The starting design is a 94-residue minibinder that rests mainly its third helix against a helical face of CsoR, a copper-sensing transcriptional repressor from the Patescibacteria group.

Target: MKSKKSARTSEKRVLHRIKIARGHLNTVLKMAEEGRYCIDVINQSRAVQNALKEADYLILKNHLETCVVDFIKQGKTKTSVEEVMKVFKNNR

Starting binder: SEARRALREIAREVRRALREARRKLPRREFRRFRRAARRVLRALDRYIRDGKVANLFIALMALERAMDYVEENEDIFDFLDEKGDELGSIAEAQ

Predicted structure:
């Protein structure tokens, strides 16, 4: 059965954010090659940095969600805050 | 141009999603979605006026952010995901 938020959605969205950042960076390169005003280039460069941060956030969010799911699937008879925190600490 | 016509259609569809989100989302989440959706619309309008391709990538990221606020509404989410694919194809062609 398909999830309400399918696996394609999570991994596709990471890929999409990276692709958006790549495309935007290509426009920044063209602006720099054309000798566009430095502040305009910097503003667009910062927008690319923010796009990559959005991708990084989603990567981390997906990883943390996977860790929690895997813990539950191991069939532990109890789930406690301490056991979940150990998974975080060991999952470096 | 044909790209501008397609972008105007995407803008109309984003406005439709905004109306649907007003009916379906809790007030706080709707306000967040509305802010992101308005960024999409403003960026598309800028591209139509000035032809600067950077505005299409700004619109793409704003659309991704809008999808964050409708993750639990599969109909709106899937609709916007489809528009993101369409917008991305247009941006790559420029």
């Amino acid at each position: 059965m398909k999830s309400k938020k399918s696996a394609r959605t999570s991994e596709k969205r990471v890929l999409h954010r990276i692709k958006i950042a790549r495309g935007h960076l290509n426009t920044v390169l063209k602006m720099a090659e054309e000798g566009r005003y430095c502040i305009d280039v910097i503003n667009q460069s910062r927008a690319v940095q923010n796009a990559l941060k959005e991708a990084d956030y989603l990567i981390l969010k997906n990883h943390l969600e996977t860790c929690v799911v895997d813990f539950i699937k191991q069939g532990k008879t109890k789930t406690s805050v301490e056991e979940v925190m150990k998974v975080f600490k060991n999952n470096r | 141009s044909e790209a501008r016509r397609a972008l105007r259609e995407i803008a109309r569809e984003v406005r439709r999603a905004l109306r649907e989100a007003r009916r379906k989302l809790p007030r706080r989440e709707f306000r967040r979605f509305r802010r992101a959706a308005r960024r999409v619309l403003r960026a598309l309008d800028r591209y139509i006026r000035d032809g600067k391709v950077a505005n299409l990538f700004i619109a793409l990221m704003a659309l991704e952010r809008a999808m964050d606020y409708v993750e639990e509404n599969e109909d709106i989410f899937d609709f916007l995901d489809e528009k993101g694919d369409e917008l991305g194809s247009i941006a790559e062609a420029q």

The binder's Phe57, Leu60 and Met61 gather around target Ile20, while its Glu64 and Asp68 pair with target Arg13 and Arg17. All structures and binding effects here are computed, and none is measured. Each round tries one substitution on the working design, the best so far.

## Round 1: F77D

What does an acid do in place of a ring on the binder's fourth helix?

Prediction: F77D is expected to diminish binding sharply. Phe77 lies against target Arg13, and without that likely support the binder cannot be placed reliably.

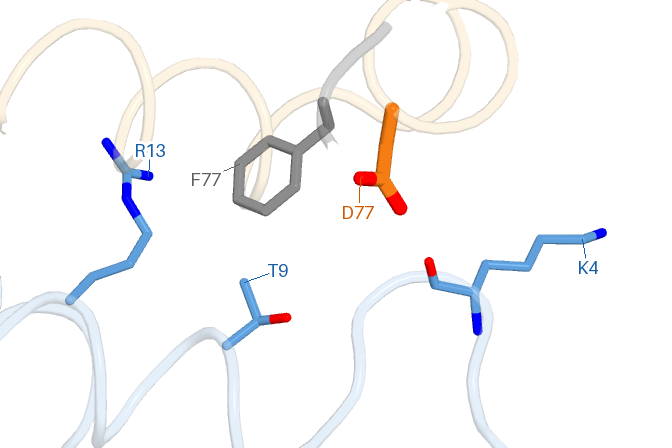
F77D overlaid on the earlier pose, with the old side chain gray, the new orange, and target Lys4, Thr9 and Arg13 blue. These views use one predicted model apiece and draw its polar contacts as dashes; the text follows the consensus of the predictions, so the two can differ.

## Round 2: F57I

Can one hydrophobic residue replace another on the third helix?

Prediction: F57I makes a far poorer predicted binder. Phe57 spans target Ile20, Gly23, His24 and Thr27, a patch probably too broad for isoleucine. The variant's placement is uncertain.

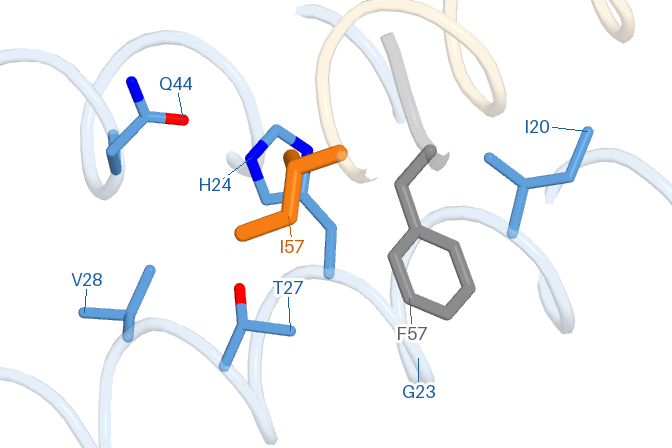
F57I overlaid on the earlier pose, near target Ile20, Gly23, His24 and Thr27.

## Round 3: A54I

What if a nearby alanine grows?

Prediction: A54I is predicted to diminish binding greatly. Ala54 only grazes target His24, Thr27 and Gln44. Isoleucine may not fit there, though no dependable complex emerges to show it.

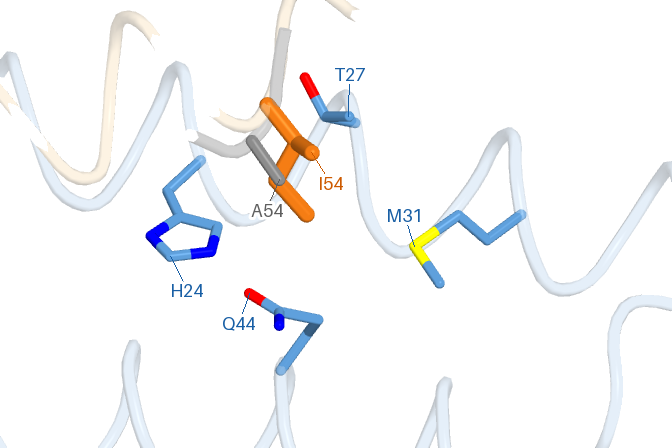
A54I beside target His24, Thr27, Met31 and Gln44.

## Round 4: E64Y

How does tyrosine fare farther along this helix?

Prediction: E64Y gives a much poorer predicted binder. Glu64 forms salt bridges with target Arg13 and Arg17 and hydrogen-bonds to target His16. Neutral tyrosine cannot supply those bridges, and the variant has no clear placement.

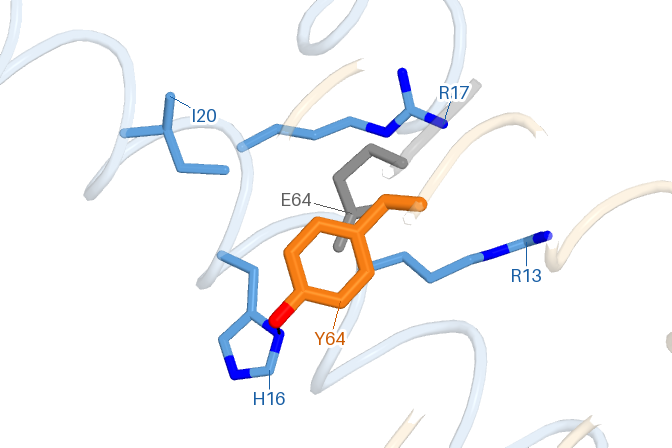
E64Y among target Arg13, His16, Arg17 and Ile20.

## Round 5: E64T

And a small, polar residue there?

Prediction: E64T is also expected to diminish binding steeply, leaving the docking unresolved. With both large and small replacements failing, the lost charge is the likely cause.

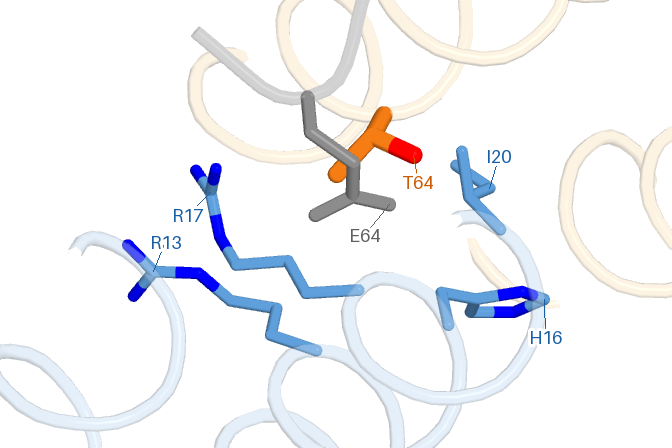
E64T with target Arg13, His16 and Arg17.

## Round 6: K52Q

What happens when a binder loop loses a positive charge?

Prediction: K52Q is predicted to boost binding, and it enters the working design. Lys52 sits near target Arg36, which is also positive. Glutamine hydrogen-bonds to that arginine, apparently trading repulsion for attraction.

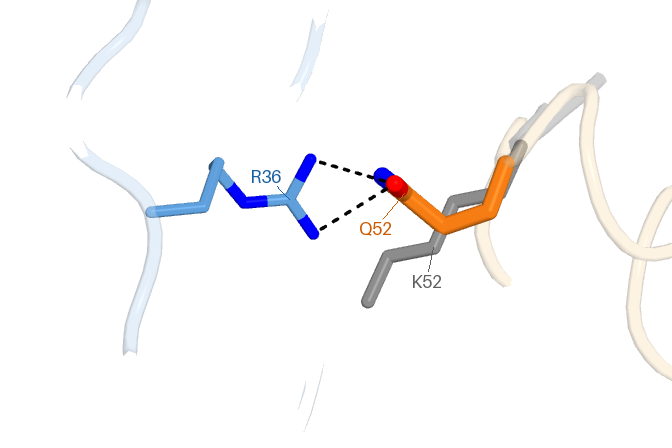
K52Q beside target Arg36.

## Round 7: V53Y

Does an aromatic ring suit the start of the third helix?

Prediction: V53Y yields a poorer predicted binder, so valine stays. Val53 nestles against target Thr27, whereas tyrosine hardly meets it, perhaps being too long to settle there.

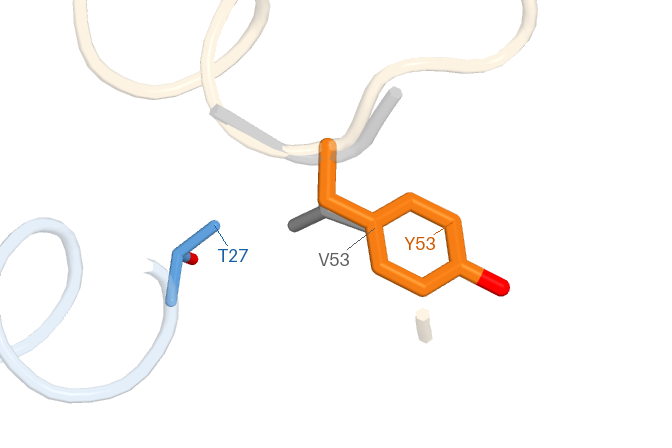
V53Y beside target Thr27.

## Round 8: F57W

What about a larger ring at binder position 57?

Prediction: F57W makes a better predicted binder and is kept. Tryptophan still covers target Ile20, Gly23 and His24, and adds hydrogen bonds to the target's Thr27 and Gly23 backbone. Its ring NH, a donor phenylalanine lacks, plausibly outweighs a salt bridge lost between binder Asp81 and target Lys12.

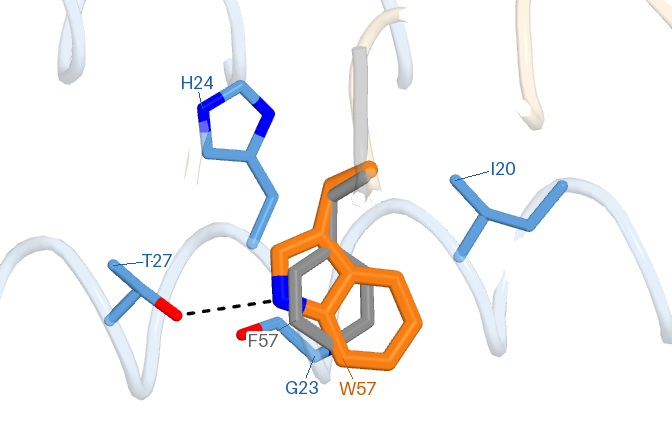
F57W against target Ile20, Gly23, His24 and Thr27.

## Round 9: Q52E

Does a negative charge in the loop matter?

Prediction: Q52E leaves predicted binding about level, so glutamine remains. The hydrogen bond to target Arg36 becomes a salt bridge, yet removing lysine may already have delivered the benefit.

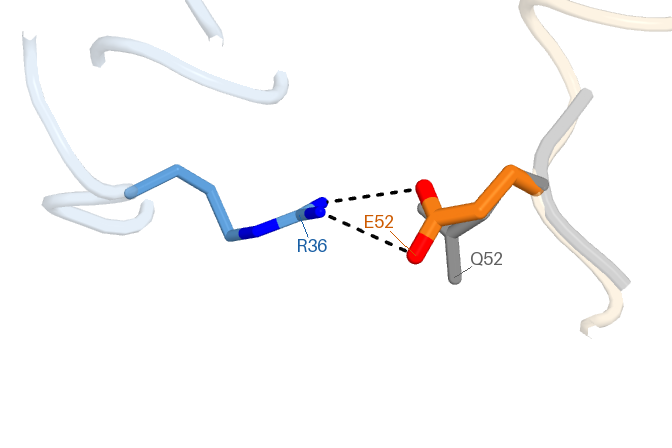
Q52E beside target Arg36.

## Round 10: W57K

Can a long, flexible side chain stand in for tryptophan?

Prediction: W57K is expected to diminish binding severely, with no trustworthy placement. Lysine probably cannot reproduce the ring's cover over target Ile20, Gly23 and His24, and its charge is costly to bury.

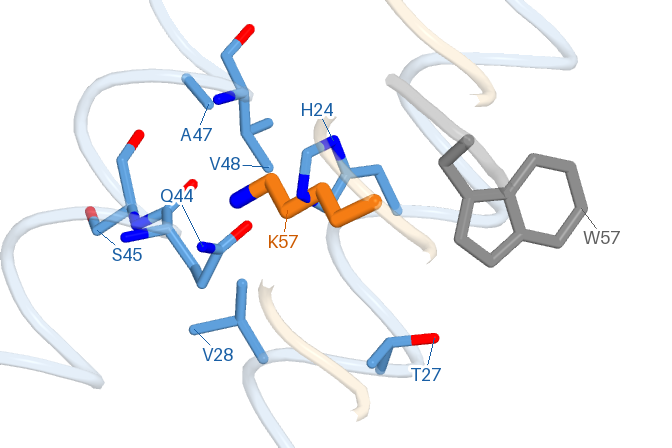
W57K overlaid on the earlier pose, near target His24, Thr27 and Gln44.

## Round 11: F77S

How does a small, neutral residue do at binder position 77?

Prediction: F77S produces a far poorer predicted binder, of uncertain orientation. Phe77 rests on target Thr9 and Arg13. Since serine and aspartate both fail, the missing ring seems the common cause.

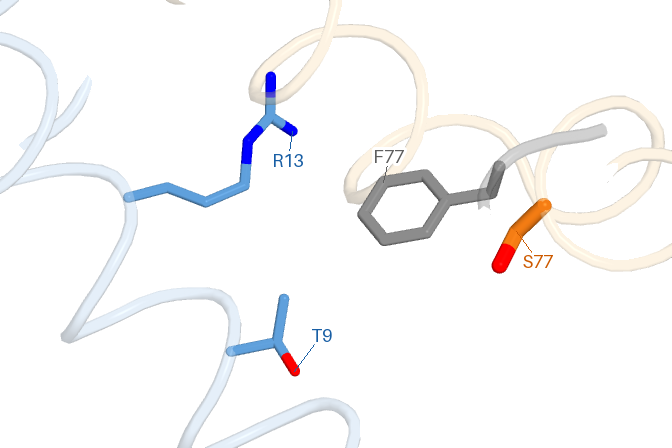
F77S overlaid on the earlier pose, near target Thr9 and Arg13.

## Round 12: G88L

What if a fourth-helix glycine gains a side chain?

Prediction: G88L is predicted to boost binding and joins the working design. Glycine has no consistent partner, while leucine reaches target His16 and Lys19 and may also steady the helix. Binder Asp81 and Asp85 gain salt bridges to target Lys12, although binder Asp68 nears the like-charged target Glu54.

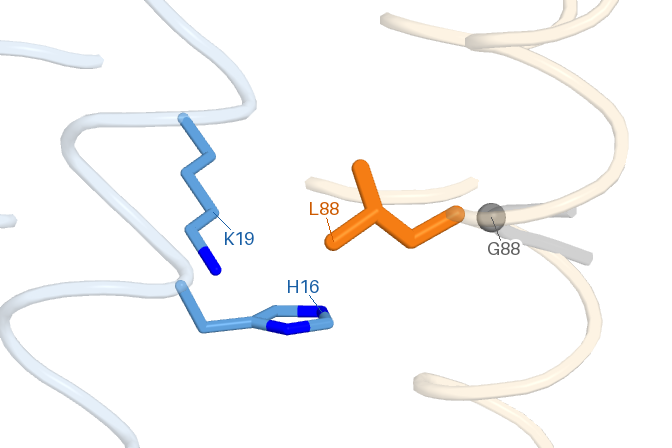
G88L beside target His16 and Lys19.

## Round 13: E64K

What follows from reversing the charge at binder position 64?

Prediction: E64K makes a much poorer predicted binder. Lysine meets target His16 and Ile20 but gives up the bridges to target Arg13 and Arg17, which presumably repel it. The binder shifts, and its Glu71 loses a bridge to target Lys61.

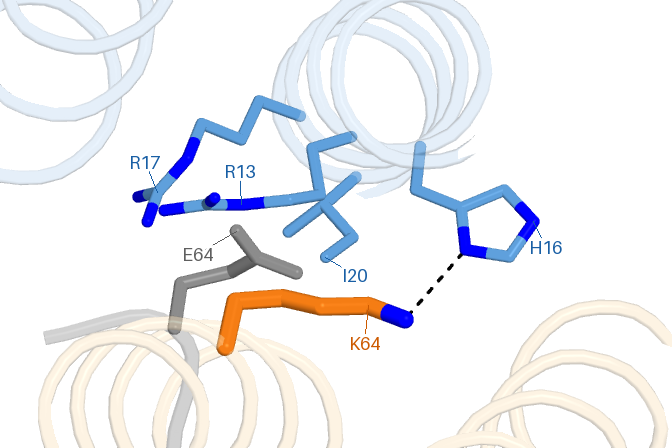
E64K among target Arg13, His16, Arg17 and Ile20.

## Round 14: G84L

How does leucine fare at another fourth-helix glycine?

Prediction: G84L scarcely alters predicted binding and is set aside. Leucine presses against target His16, which glycine only skims, but binder Leu88 loses that same contact. Gains and losses here and elsewhere may cancel.

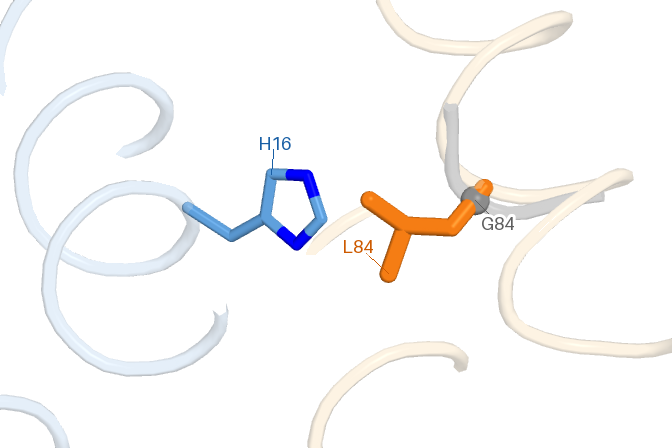
G84L beside target His16.

## Round 15: R65N

Does the third helix need this arginine?

Prediction: With R65N, predicted binding is essentially unchanged, and arginine stays. Its salt bridge to target Glu54 dwindles to a faint touch with asparagine, suggesting the pair contributes little overall.

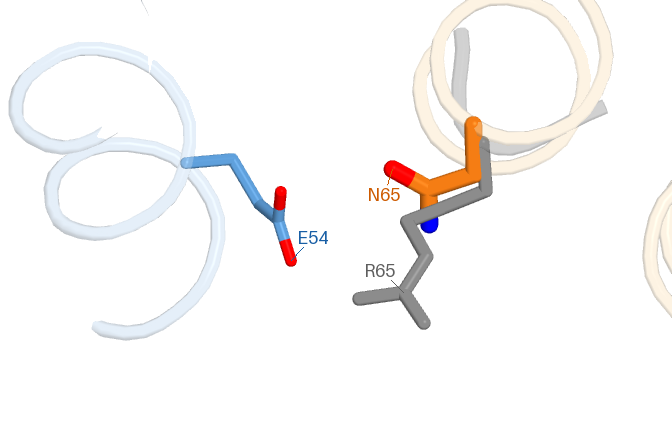
R65N beside target Glu54.

## Round 16: I58H

What does a polar ring do next to the binder's tryptophan?

Prediction: I58H is a comparable predicted binder and is not adopted. Isoleucine only brushes target His24 and Gln44; histidine leans on the first and hydrogen-bonds to the second. These contacts do not explain the flat result.

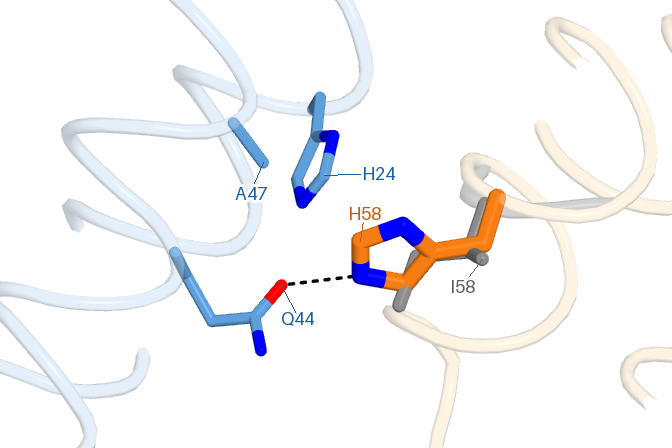
I58H near target His24, Gln44 and Ala47.

## Round 17: W57N

Would a small amide serve at binder position 57?

Prediction: W57N is expected to diminish binding heavily. Asparagine keeps only target His24 among tryptophan's partners, losing both hydrogen bonds, and binder Gln52 lets go of target Arg36. A new bridge from binder Glu92 to target Arg22 evidently cannot compensate.

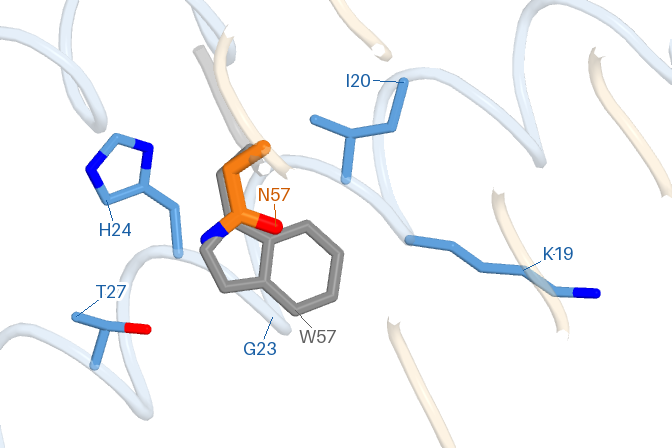
W57N near target Ile20, Gly23, His24 and Thr27.

## Round 18: E64D

What if the acid at binder position 64 is shortened?

Prediction: E64D holds predicted binding roughly steady, so glutamate is retained. Aspartate preserves the bridges to target Arg13 and Arg17, suggesting that charge matters more here than length.

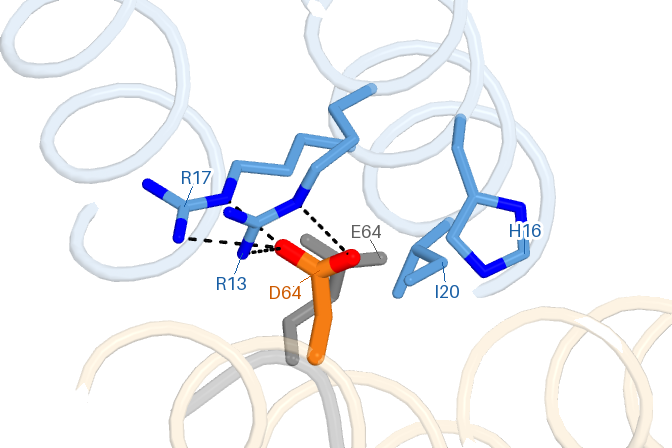
E64D with target Arg13, His16 and Arg17.

## Round 19: D85H

Can histidine replace a fourth-helix acid?

Prediction: D85H makes little difference to predicted binding and is left out. Histidine settles against target His16, perhaps offsetting the lost bridges from binder positions 81 and 85 to target Lys12.

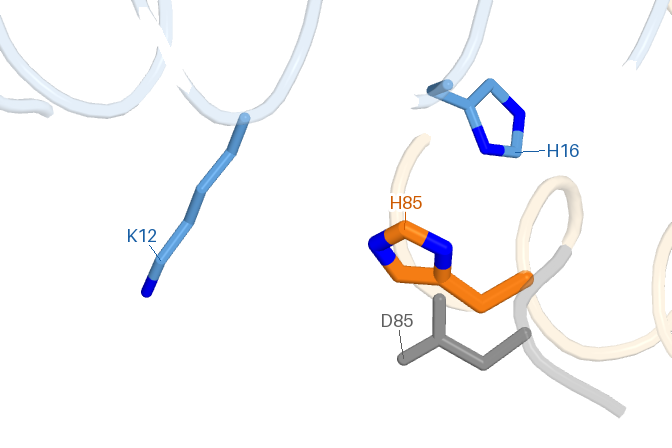
D85H beside target Lys12 and His16.

## What this target wants

The best design carries K52Q, F57W and G88L. It is a far better predicted binder than the start, with a confidently modelled interface.

Final binder: SEARRALREIAREVRRALREARRKLPRREFRRFRRAARRVLRALDRYIRDGQVANLWIALMALERAMDYVEENEDIFDFLDEKGDELLSIAEAQ

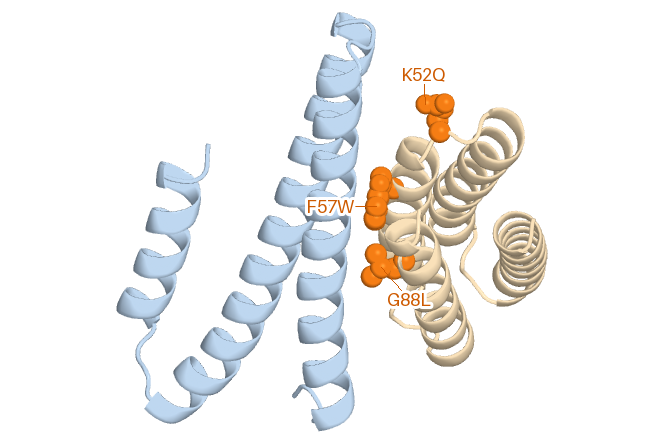
The final complex, with the target pale blue, the binder pale orange and the substituted side chains as orange spheres.

The predictions favor three anchors on the binder. Position 57 wants a broad aromatic ring over target Ile20, Gly23 and His24, with hydrogen-bonding tryptophan the best of those tried. Position 64 wants an acid, of either length, facing target Arg13 and Arg17. Position 77 favors phenylalanine against target Thr9 and Arg13 over small polar residues.

Around these anchors, the predictions prefer glutamine or glutamate at binder position 52, near target Arg36, and leucine at 88, against target His16 and Lys19. Extra contacts at binder positions 58 and 84 bring no clear predicted gain. The binder choices to avoid are lysine at 52, extra bulk at 53 or 54, loss of the ring at 57 or 77, and loss of the negative charge at 64.